Side-chain swaps in an antibody Fv against tRNA 2-thiouridine synthesizing protein A

Target, from Actinomycetes: MSPVVLDGGDRRCVLLLIELRKLTTTLPGGAVVHLIATDPAAPIDLPAWCHLTGHEYLGPVDGHDRPAYGVRVTAGATVTRADRPWHRSDV

Starting Fv: VH: QVQLQQSGAELVRAGSSVKMSCKASGYISDYNEDNWVKQRPGQGLEWIGYINSDFGSISYNEKFKGKTTLTVDRSSSTAYMQLRSLTSEDAAVYFCARDNVEVDDEGVIYTWSWGQGTTLTVSS VL: DIQMTQTTSSLSASLGDRVTISCRASQDISNYLNWYQQKPDGTVKLLIYYASKLASGVPSRFSGSGSGTDYSLTISNLEHEDIATYFCQQLIPNPLTFGGGTKLEIK

A model of the two together, with the target as the first chain:
């Protein structure tokens, strides 16, 4: 299964987490996302977000002309709020 | 709605350091970006950087990277900024501002809540 | 870095007037622009976010408009409490940057 590429460019990491939340809700478990991000916050925020949600942080990944980081979608991962992807939904 | 209370005015000698605080109360979230902004007398606003107290990331404006250190104490909901090697150019009002990020149908919404400011005076 | 320019540094108007304050970005900021009011006592509050959305508790005589690189804040029916300095800010890439400010006085 080929990775899905999400090109975050130079945008702030908080914007990228919002896009990542949206993208991962559309993907099956086991899907791999390669997030391109130049914000130095990304390698800190991504593993934290993955810990929060239960998605798997794969670390830096090769094959891109800018820094990129891998995330594997976990089936049954904790749903976060659409308006605050860093906040768990109340259940 | 979050309220930010900053520490009191400071008078500090050139060459020394100062640490100021910004305490949040009211609404508490799992994600906080606490920004710091400098305003010199009669001048505009300059973004210093932010610290994310929930995920731990820090981003500095390059102009301030060697001058400032941002820290946070989650247990007291307090952000700190330390300025070192003070000169007359550091004399300013310093604001903290919390960025509560939300999303609506059109996109990402940034709503800053500002502290009252801390005035720093530097003596020779 | 994105430069934010407010070409008018000060502005004098009468009570009841309509004024427009301009802000230009050096490149497209896709409506990621806030307007702030700084009162003479130094306190700062958010007026407009996402270029055109009115912040909670702000009177409807304030409005924001624009897109791309060109943005405006309009204050209708000027009141004495509107004496302040107004700043724009872009929020899409770091470093976050502010316009130089426009000081509004009532004659």
């Amino acid at each position: 299964m080929s990775p899905v590429v999400l090109d975050g460019g130079d945008r702030r990491c908080v914007l990228l987490l919002i896009e990542l939340r949206k993208l991962t809700t559309t993907l099956p478990g086991g899907a791999v996302v390669h997030l391109i991000a130049t914000d130095p916050a990304a390698p800190i925020d991504l593993p934290a977000w993955c810990h929060l949600t239960g998605h798997e942080y794969l670390g830096p990944v090769d094959g891109h002309d800018r820094p990129a980081y891998g995330v594997r979608v976990t089936a049954g991962a904790t749903v976060t709020r659409a308006d605050r992807p860093w906040h768990r939904s109340d259940v | 709605q979050v309220q930010l209370q900053q520490s009191g005015a400071e008078l500090v000698r050139a060459g020394s350091s100062v640490k100021m605080s910004c305490k949040a109360s009211g609404y508490i979230s799992d994600y906080n970006e606490d920004n710091w902004v400098k305003q010199r007398p009669g001048q505009g606003l300059e973004w210093i950087g932010y610290i994310n107290s929930d995920f731990g990331s820090i981003s500095y404006n390059e102009k301030f990277k060697g001058k400032t250190t941002l820290t946070v104490d989650r247990s007291s909901s307090t952000a700190y900024m330390q300025l070192r090697s003070l000169t007359s150019e550091d004399a300013a009002v310093y604001f903290c501002a919390r960025d509560n990020v939300e999303v609506d149908d059109e996109g990402v919404i940034y709503t800053w809540s500002w502290g009252q400011g801390t005035t720093l005076t530097v003596s020779s | 870095d994105i430069q934010m320019t407010q070409t008018t540094s000060s502005l004098s108007a009468s009570l009841g007037d309509r004024v427009t304050i301009s802000c230009r970005a050096s490149q497209d900021i896709s409506n990621y622009l806030n307007w702030y009011q700084q009162k003479p006592d130094g306190t700062v509050k958010l007026l407009i976010y996402y270029a055109s959305k009115l912040a909670s508790g702000v009177p409807s005589r304030f409005s924001g408009s624009g897109s791309g690189t060109d943005y405006s804040l309009t204050i209708s029916n000027l009141e004495h409490e509107d004496i302040a300095t107004y700043f724009c800010q872009q929020l899409i890439p770091n470093p976050l940057t502010f316009g130089g400010g426009t000081k509004l006085e009532i004659k």

The site combines a helical surface (V14 to I18, I44 to A48) with loops bearing R12, A41 and D83 to H87. Binder residues are always marked heavy or light, and unmarked residues are the target's. Numbering is sequential along each chain, without an antibody scheme. All structures and binding effects here are computed, not measured. Each step alters the incumbent, the best design so far.

Step 1. Heavy D30 hydrogen-bonds to H87, and heavy Y31 rests against V14 and W86. Do heavy D30Y and heavy Y31M leave binding intact? Result: No, they impair predicted binding. The variant has no reliable pose, so contacts cannot explain the loss.

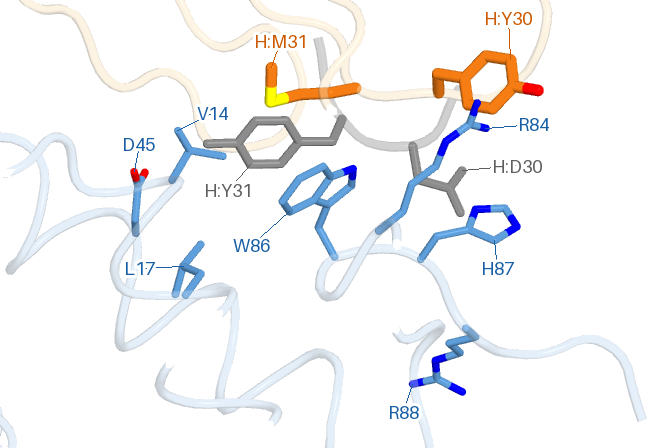
Heavy D30Y and heavy Y31M on the earlier pose near V14, W86 and H87, with old side chains gray, new ones orange and target residues blue. Only one of the repeated predictions is pictured each time, with dashes for its possible hydrogen bonds; the text counts only contacts that most of the models share.

Step 2. Heavy Y31 meets V14 and W86, while heavy S57 touches A41 and I44 and hydrogen-bonds to D45. How do heavy Y31I and heavy S57T affect binding strength? Result: Predicted strength decreases sharply. No dependable pose emerges. Both new side chains branch near the backbone, and either might fit poorly.

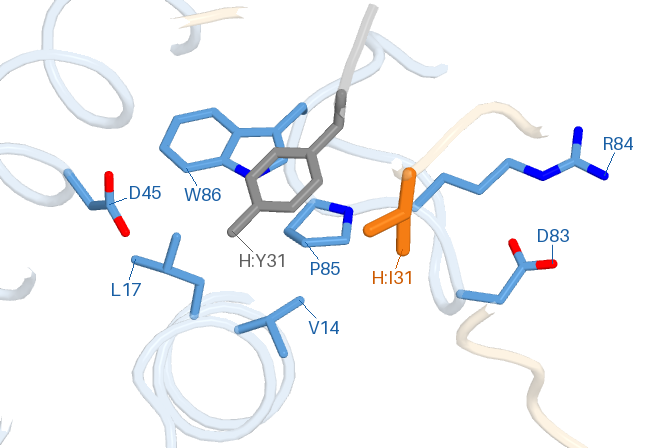
Heavy Y31I near V14, L17 and W86.

Step 3. Heavy N52 only grazes D45. What would you anticipate from heavy N52S? Result: A large predicted decline. The pose is uncertain, and so faint a contact does not explain the drop. The asparagine may help shape its loop, CDR-H2.

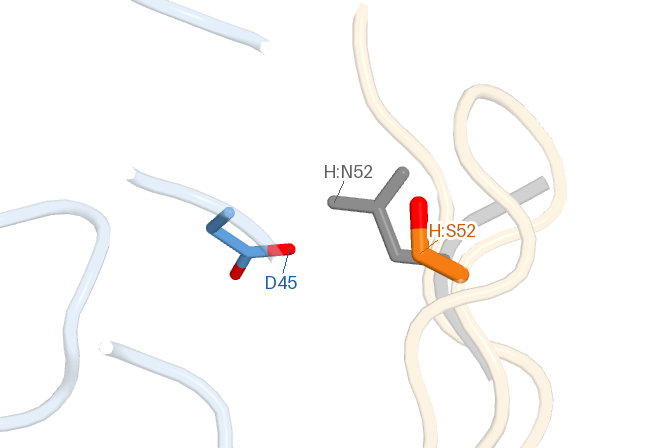
Heavy N52S beside D45.

Step 4. Heavy N52 grazes D45, heavy S57 contacts A41, I44 and D45, and heavy V103 touches I18 and D83. Would a variant with heavy N52R, heavy S57V and heavy V103K lose grip? Result: Yes, its modelled grip loosens greatly. It cannot be placed reliably. Valine lacks serine's hydrogen-bonding hydroxyl, though either added charge could also be responsible.

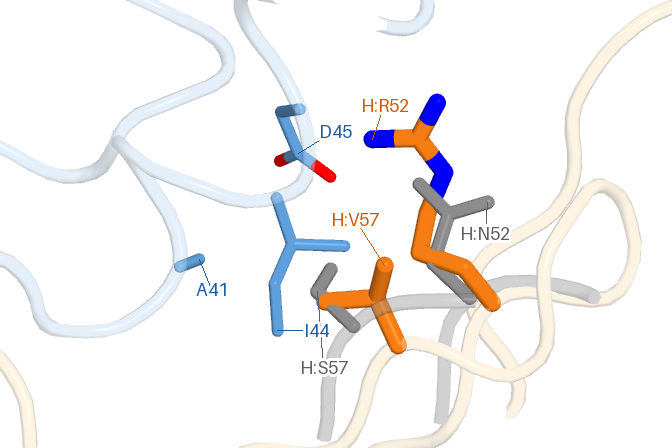
Heavy S57V and heavy N52R on the earlier pose near A41, I44 and D45.

Step 5. Heavy V101 lies against V14 and W86. Should you expect heavy V101Y to boost binding? Result: No, expect essentially no change, and the incumbent stays. The tyrosine keeps only V14. Heavy Y31 loses V14, heavy V103 loses I18, and heavy E33 nears the like-charged D45. The contacts do not show what offsets these losses.

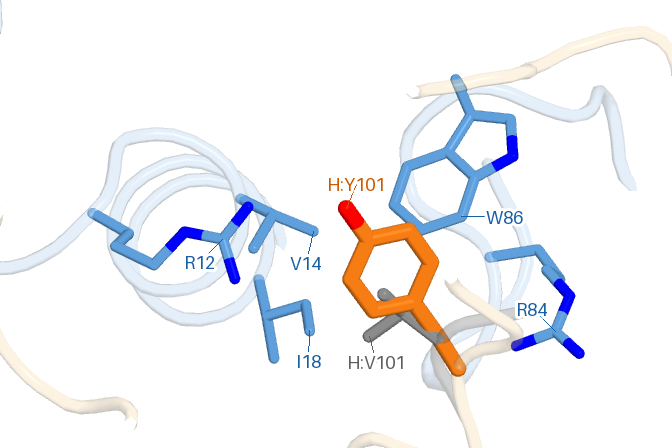
Heavy V101Y near V14, I18 and W86.

Step 6. Light L91 just brushes R12. With light L91I, would the complex be more or less stable? Result: It is predicted to be much more stable, and this becomes the incumbent. The isoleucine only skims R12 and L15, but R12 gains a hydrogen bond with light N94 and loses its salt bridge to heavy D99. The benefit is probably indirect, with the altered branching rearranging the arginine's neighbours.

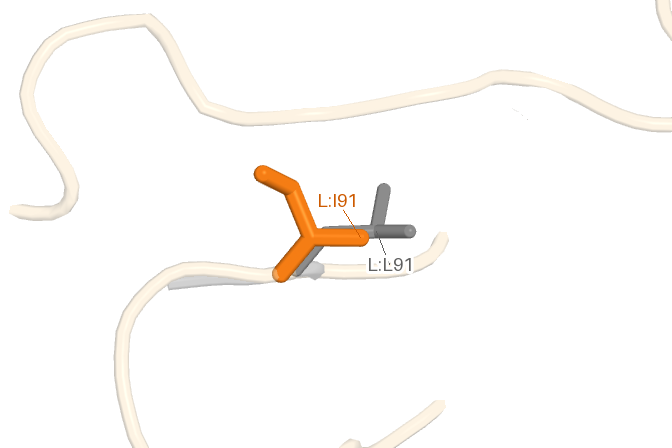
Light L91I, with no target residue close enough to draw.

Step 7. Heavy Y31 touches V14 and W86, heavy N100 has no lasting target contact, and light L96 leans on R12. Do heavy Y31R, heavy N100W and light L96I leave binding intact? Result: No, predicted binding suffers badly. Heavy R31 keeps only W86, heavy W100 finds no partner, and light I96 scarcely reaches R12. The light N94 hydrogen bond disappears, and heavy E33 nears D45. Poorer cover of V14 and R12 may contribute.

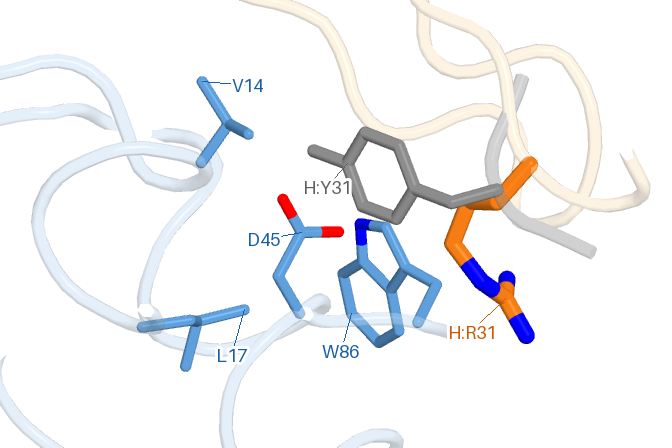
Heavy Y31R near V14, D45 and W86.

Step 8. Heavy Y50 grazes R12 and A41, heavy S57 contacts A41, I44 and D45, and heavy E102 skims D83 and R84. What is the impact of heavy Y50L, heavy S57A and heavy E102Y? Result: Computed binding strength falls steeply. There is no trustworthy pose. Removing the hydroxyl beside D45 is one possible cause.

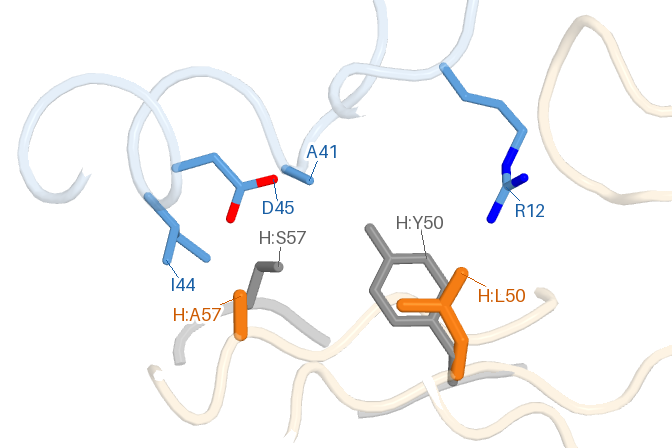
Heavy S57A and heavy Y50L near R12, A41, I44 and D45.

Step 9. Heavy E33 forms a salt bridge with R12, heavy N100 lacks a steady partner, and light I92 touches R11 and bonds backbone to backbone with R12. What would you anticipate from heavy E33W, heavy N100Q and light I92E? Result: A large predicted decline. Heavy W33 meets V14 and W86, heavy Q100 stays unengaged, and light E92 touches R11, R12 and L15, bonding to R12's backbone. R12 regains heavy D99 but loses its bridge to heavy E33 and hydrogen bonds to heavy Y110 and light N94, probably a poor trade.

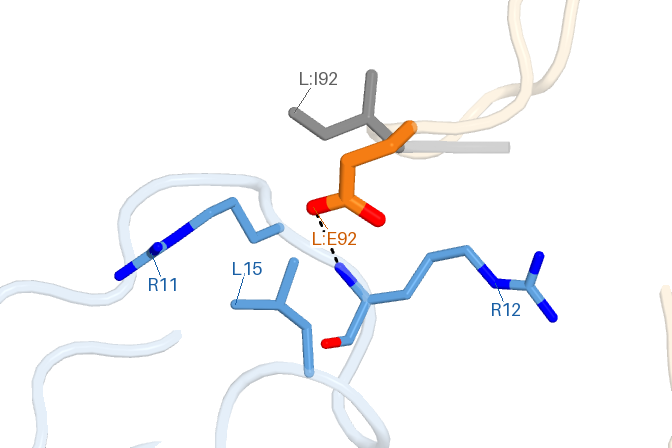
Light I92E near R11, R12 and L15.

Step 10. Heavy D99 has no steady target partner, while heavy Y110 touches V14 and R12 and hydrogen-bonds to the latter. Would heavy D99F with heavy Y110F loosen the grip? Result: No, the modelled grip tightens, giving a new incumbent. The pose shifts, putting heavy F99 on V14 and heavy F110 on I18. Heavy F55 gains L52, heavy V103 moves from I18 to R21, and a backbone hydrogen bond from light I91 to R12 replaces that of light N94. Covering nonpolar surface with rings plausibly helps, but neither swap can be credited alone.

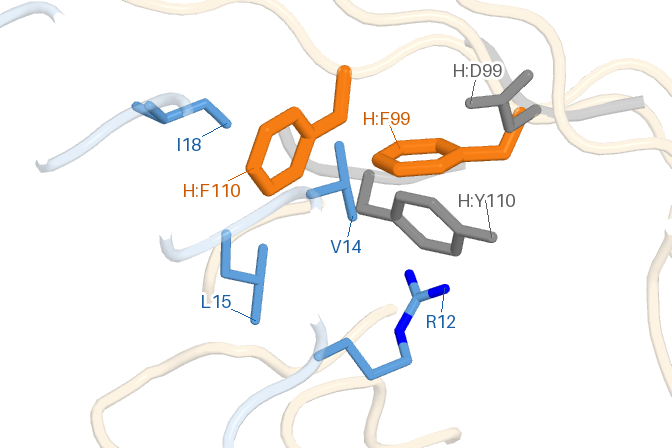
Heavy Y110F and heavy D99F near R12, V14, L15 and I18.

Step 11. Heavy F55 sits against D45, A48 and L52, and heavy V101 against I18. Should you expect a boost from heavy F55Y and heavy V101L? Result: No, expect a steep decline. Both keep their partners, and heavy L101 adds W86, so the contacts leave the loss unexplained.

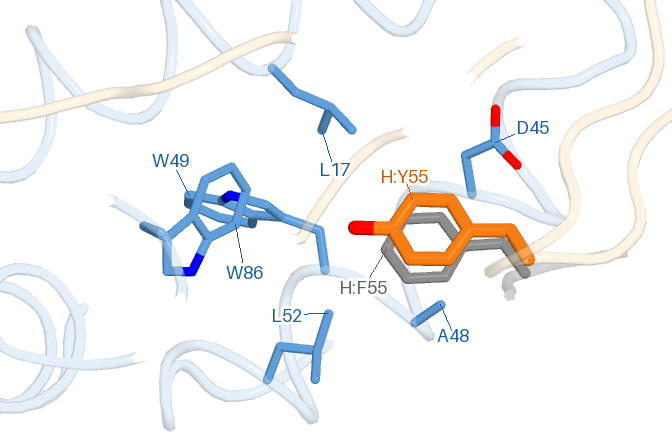
Heavy F55Y near D45, A48 and L52.

Step 12. Heavy E102 brushes A82 and P85, and light L96 leans on R12. Would heavy E102Q and light L96Y make the complex more or less stable? Result: Far less stable, by prediction. Heavy Q102 makes no lasting contact. Light Y96 stays on R12, but light N94 no longer lies against it. Crowding near R12 or the lost charge could matter.

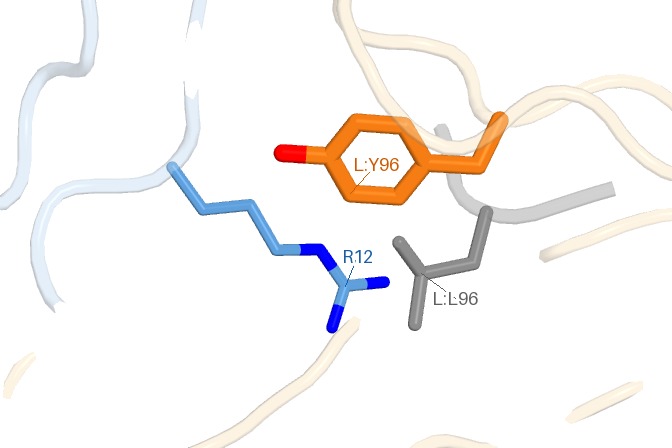
Light L96Y beside R12.

Step 13. Heavy E33 pairs with R12, light Y32 touches L15, and light I92 contacts R11, L15 and R12's backbone. Do heavy E33W, light Y32M and light I92Q leave binding intact? Result: No, they severely impair predicted binding. The pose is unresolved. As in step 9, removing the acid that pairs with R12 is a plausible cause.

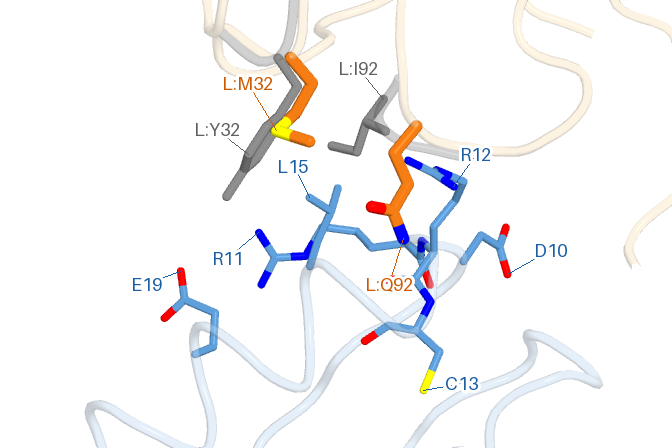
Light I92Q and light Y32M on the earlier pose near R11, R12 and L15.

Step 14. Heavy Y31 touches V14 and W86, heavy D104 has no steady contact, and light L96 meets R12. How do heavy Y31F, heavy D104S and light L96I affect binding strength? Result: Predicted strength decreases greatly. Contacts at all three positions are unchanged, and heavy V103 loses R21, which hardly explains so large a drop.

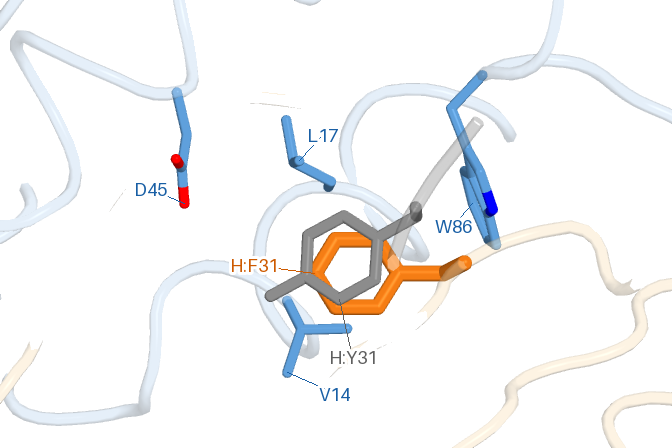
Heavy Y31F near V14, D45 and W86.

Step 15. Heavy F99 covers V14, and light I91 makes a backbone hydrogen bond to R12. What would you anticipate from heavy F99W and light I91V? Result: A large computed decline. Heavy W99 touches R12 and V14, while light V91 loses the bond and only skims R12 and L15. Heavy D30 leaves W86, and heavy V103 leaves R21. The space around R12 seems sensitive to side-chain size.

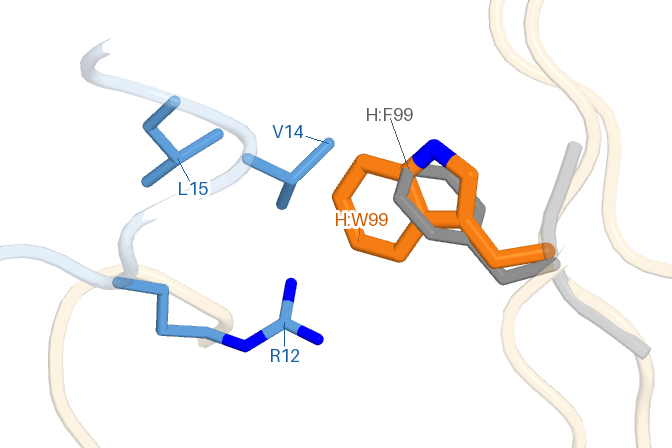
Heavy F99W near R12, V14 and L15.

Step 16. Heavy S57 nestles against A41 and I44 and hydrogen-bonds to D45. Would the heavy S57N variant lose grip? Result: Yes, its modelled grip loosens greatly. Asparagine keeps I44 and the D45 bond but loses A41, and heavy V103 leaves R21. Hydrogen bonding alone appears insufficient here, so serine's small size probably matters too.

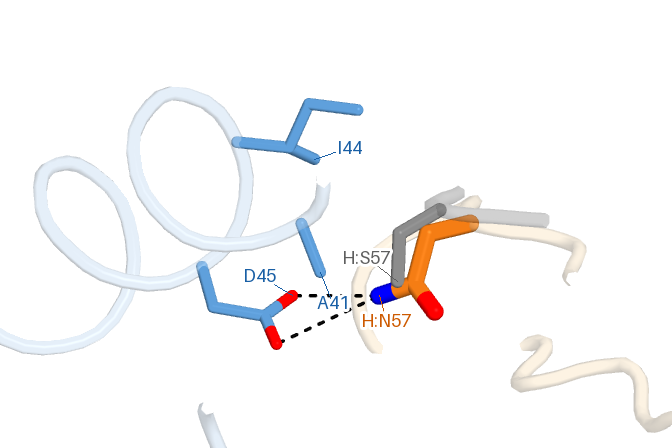
Heavy S57N near A41, I44 and D45.

Step 17. Heavy D30 touches W86, forms a salt bridge with R84 and hydrogen-bonds to H87. Heavy F110 rests on I18, and light P93 grazes D10 and R12. Should you expect heavy D30N, heavy F110Q and light P93T to boost binding? Result: Yes, a boost is predicted, and this becomes the incumbent. Heavy N30 keeps only H87, still hydrogen-bonded, heavy Q110 skims L15 and I18, and light T93 settles against D10. Light N94 takes over from light I91 in bonding to R12, and light I92 loses L15. Replacing proline may let CDR-L3 sit better, though the swaps' effects cannot be separated.

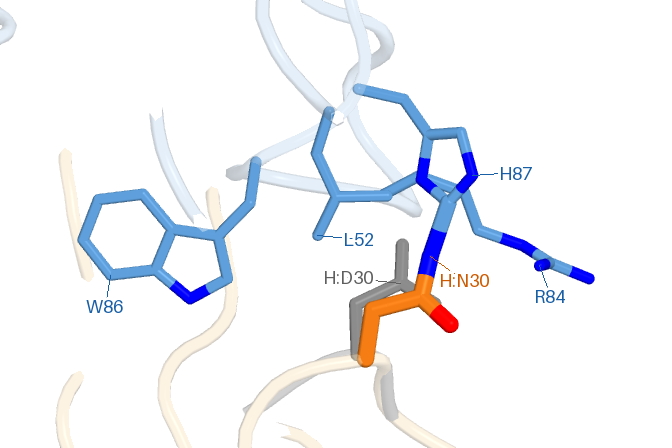
Heavy D30N near R84, W86 and H87.

The step 17 design is the best overall, with predicted binding far better than the start's. It carries heavy D30N, heavy D99F, heavy Y110Q, light L91I and light P93T.

Final Fv: VH: QVQLQQSGAELVRAGSSVKMSCKASGYISNYNEDNWVKQRPGQGLEWIGYINSDFGSISYNEKFKGKTTLTVDRSSSTAYMQLRSLTSEDAAVYFCARFNVEVDDEGVIQTWSWGQGTTLTVSS VL: DIQMTQTTSSLSASLGDRVTISCRASQDISNYLNWYQQKPDGTVKLLIYYASKLASGVPSRFSGSGSGTDYSLTISNLEHEDIATYFCQQIITNPLTFGGGTKLEIK

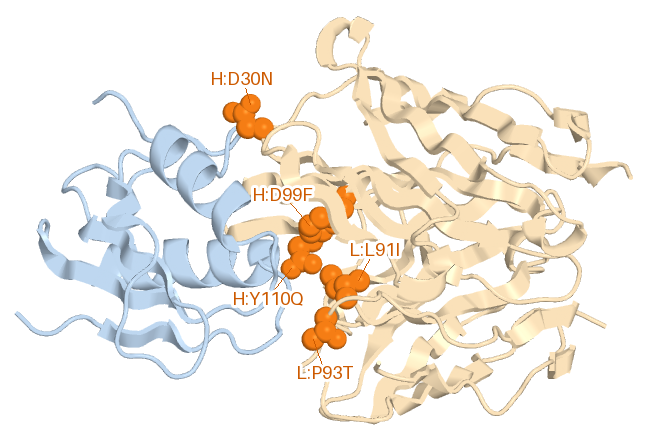
The final complex, with the target pale blue, the binder pale orange and side chains that differ from the start as orange spheres.

The predictions favor surrounding R12 with an acid at heavy 33, a backbone hydrogen bond from light I92, asparagine at light 94 and leucine at light 96. Nearby, isoleucine clearly beats leucine at light 91. On the helices they favor largely nonpolar cover: heavy Y31 and heavy F99 on V14, light Y32 on L15, heavy V101 and heavy V108 on I18, and heavy F55 among L17, A48, W49 and L52. Beside D45 they prefer compact polar residues, heavy N52 and heavy S57. Neutral polar side chains are accommodated at heavy 30, heavy 110 and light 93.

The clearest swaps to avoid are heavy N52S and heavy S57N, each predicted to be very costly alone. Replacements of heavy Y31, heavy E33, light I92 and light L96 also fare poorly every time, but always alongside other swaps, so that warning is less certain.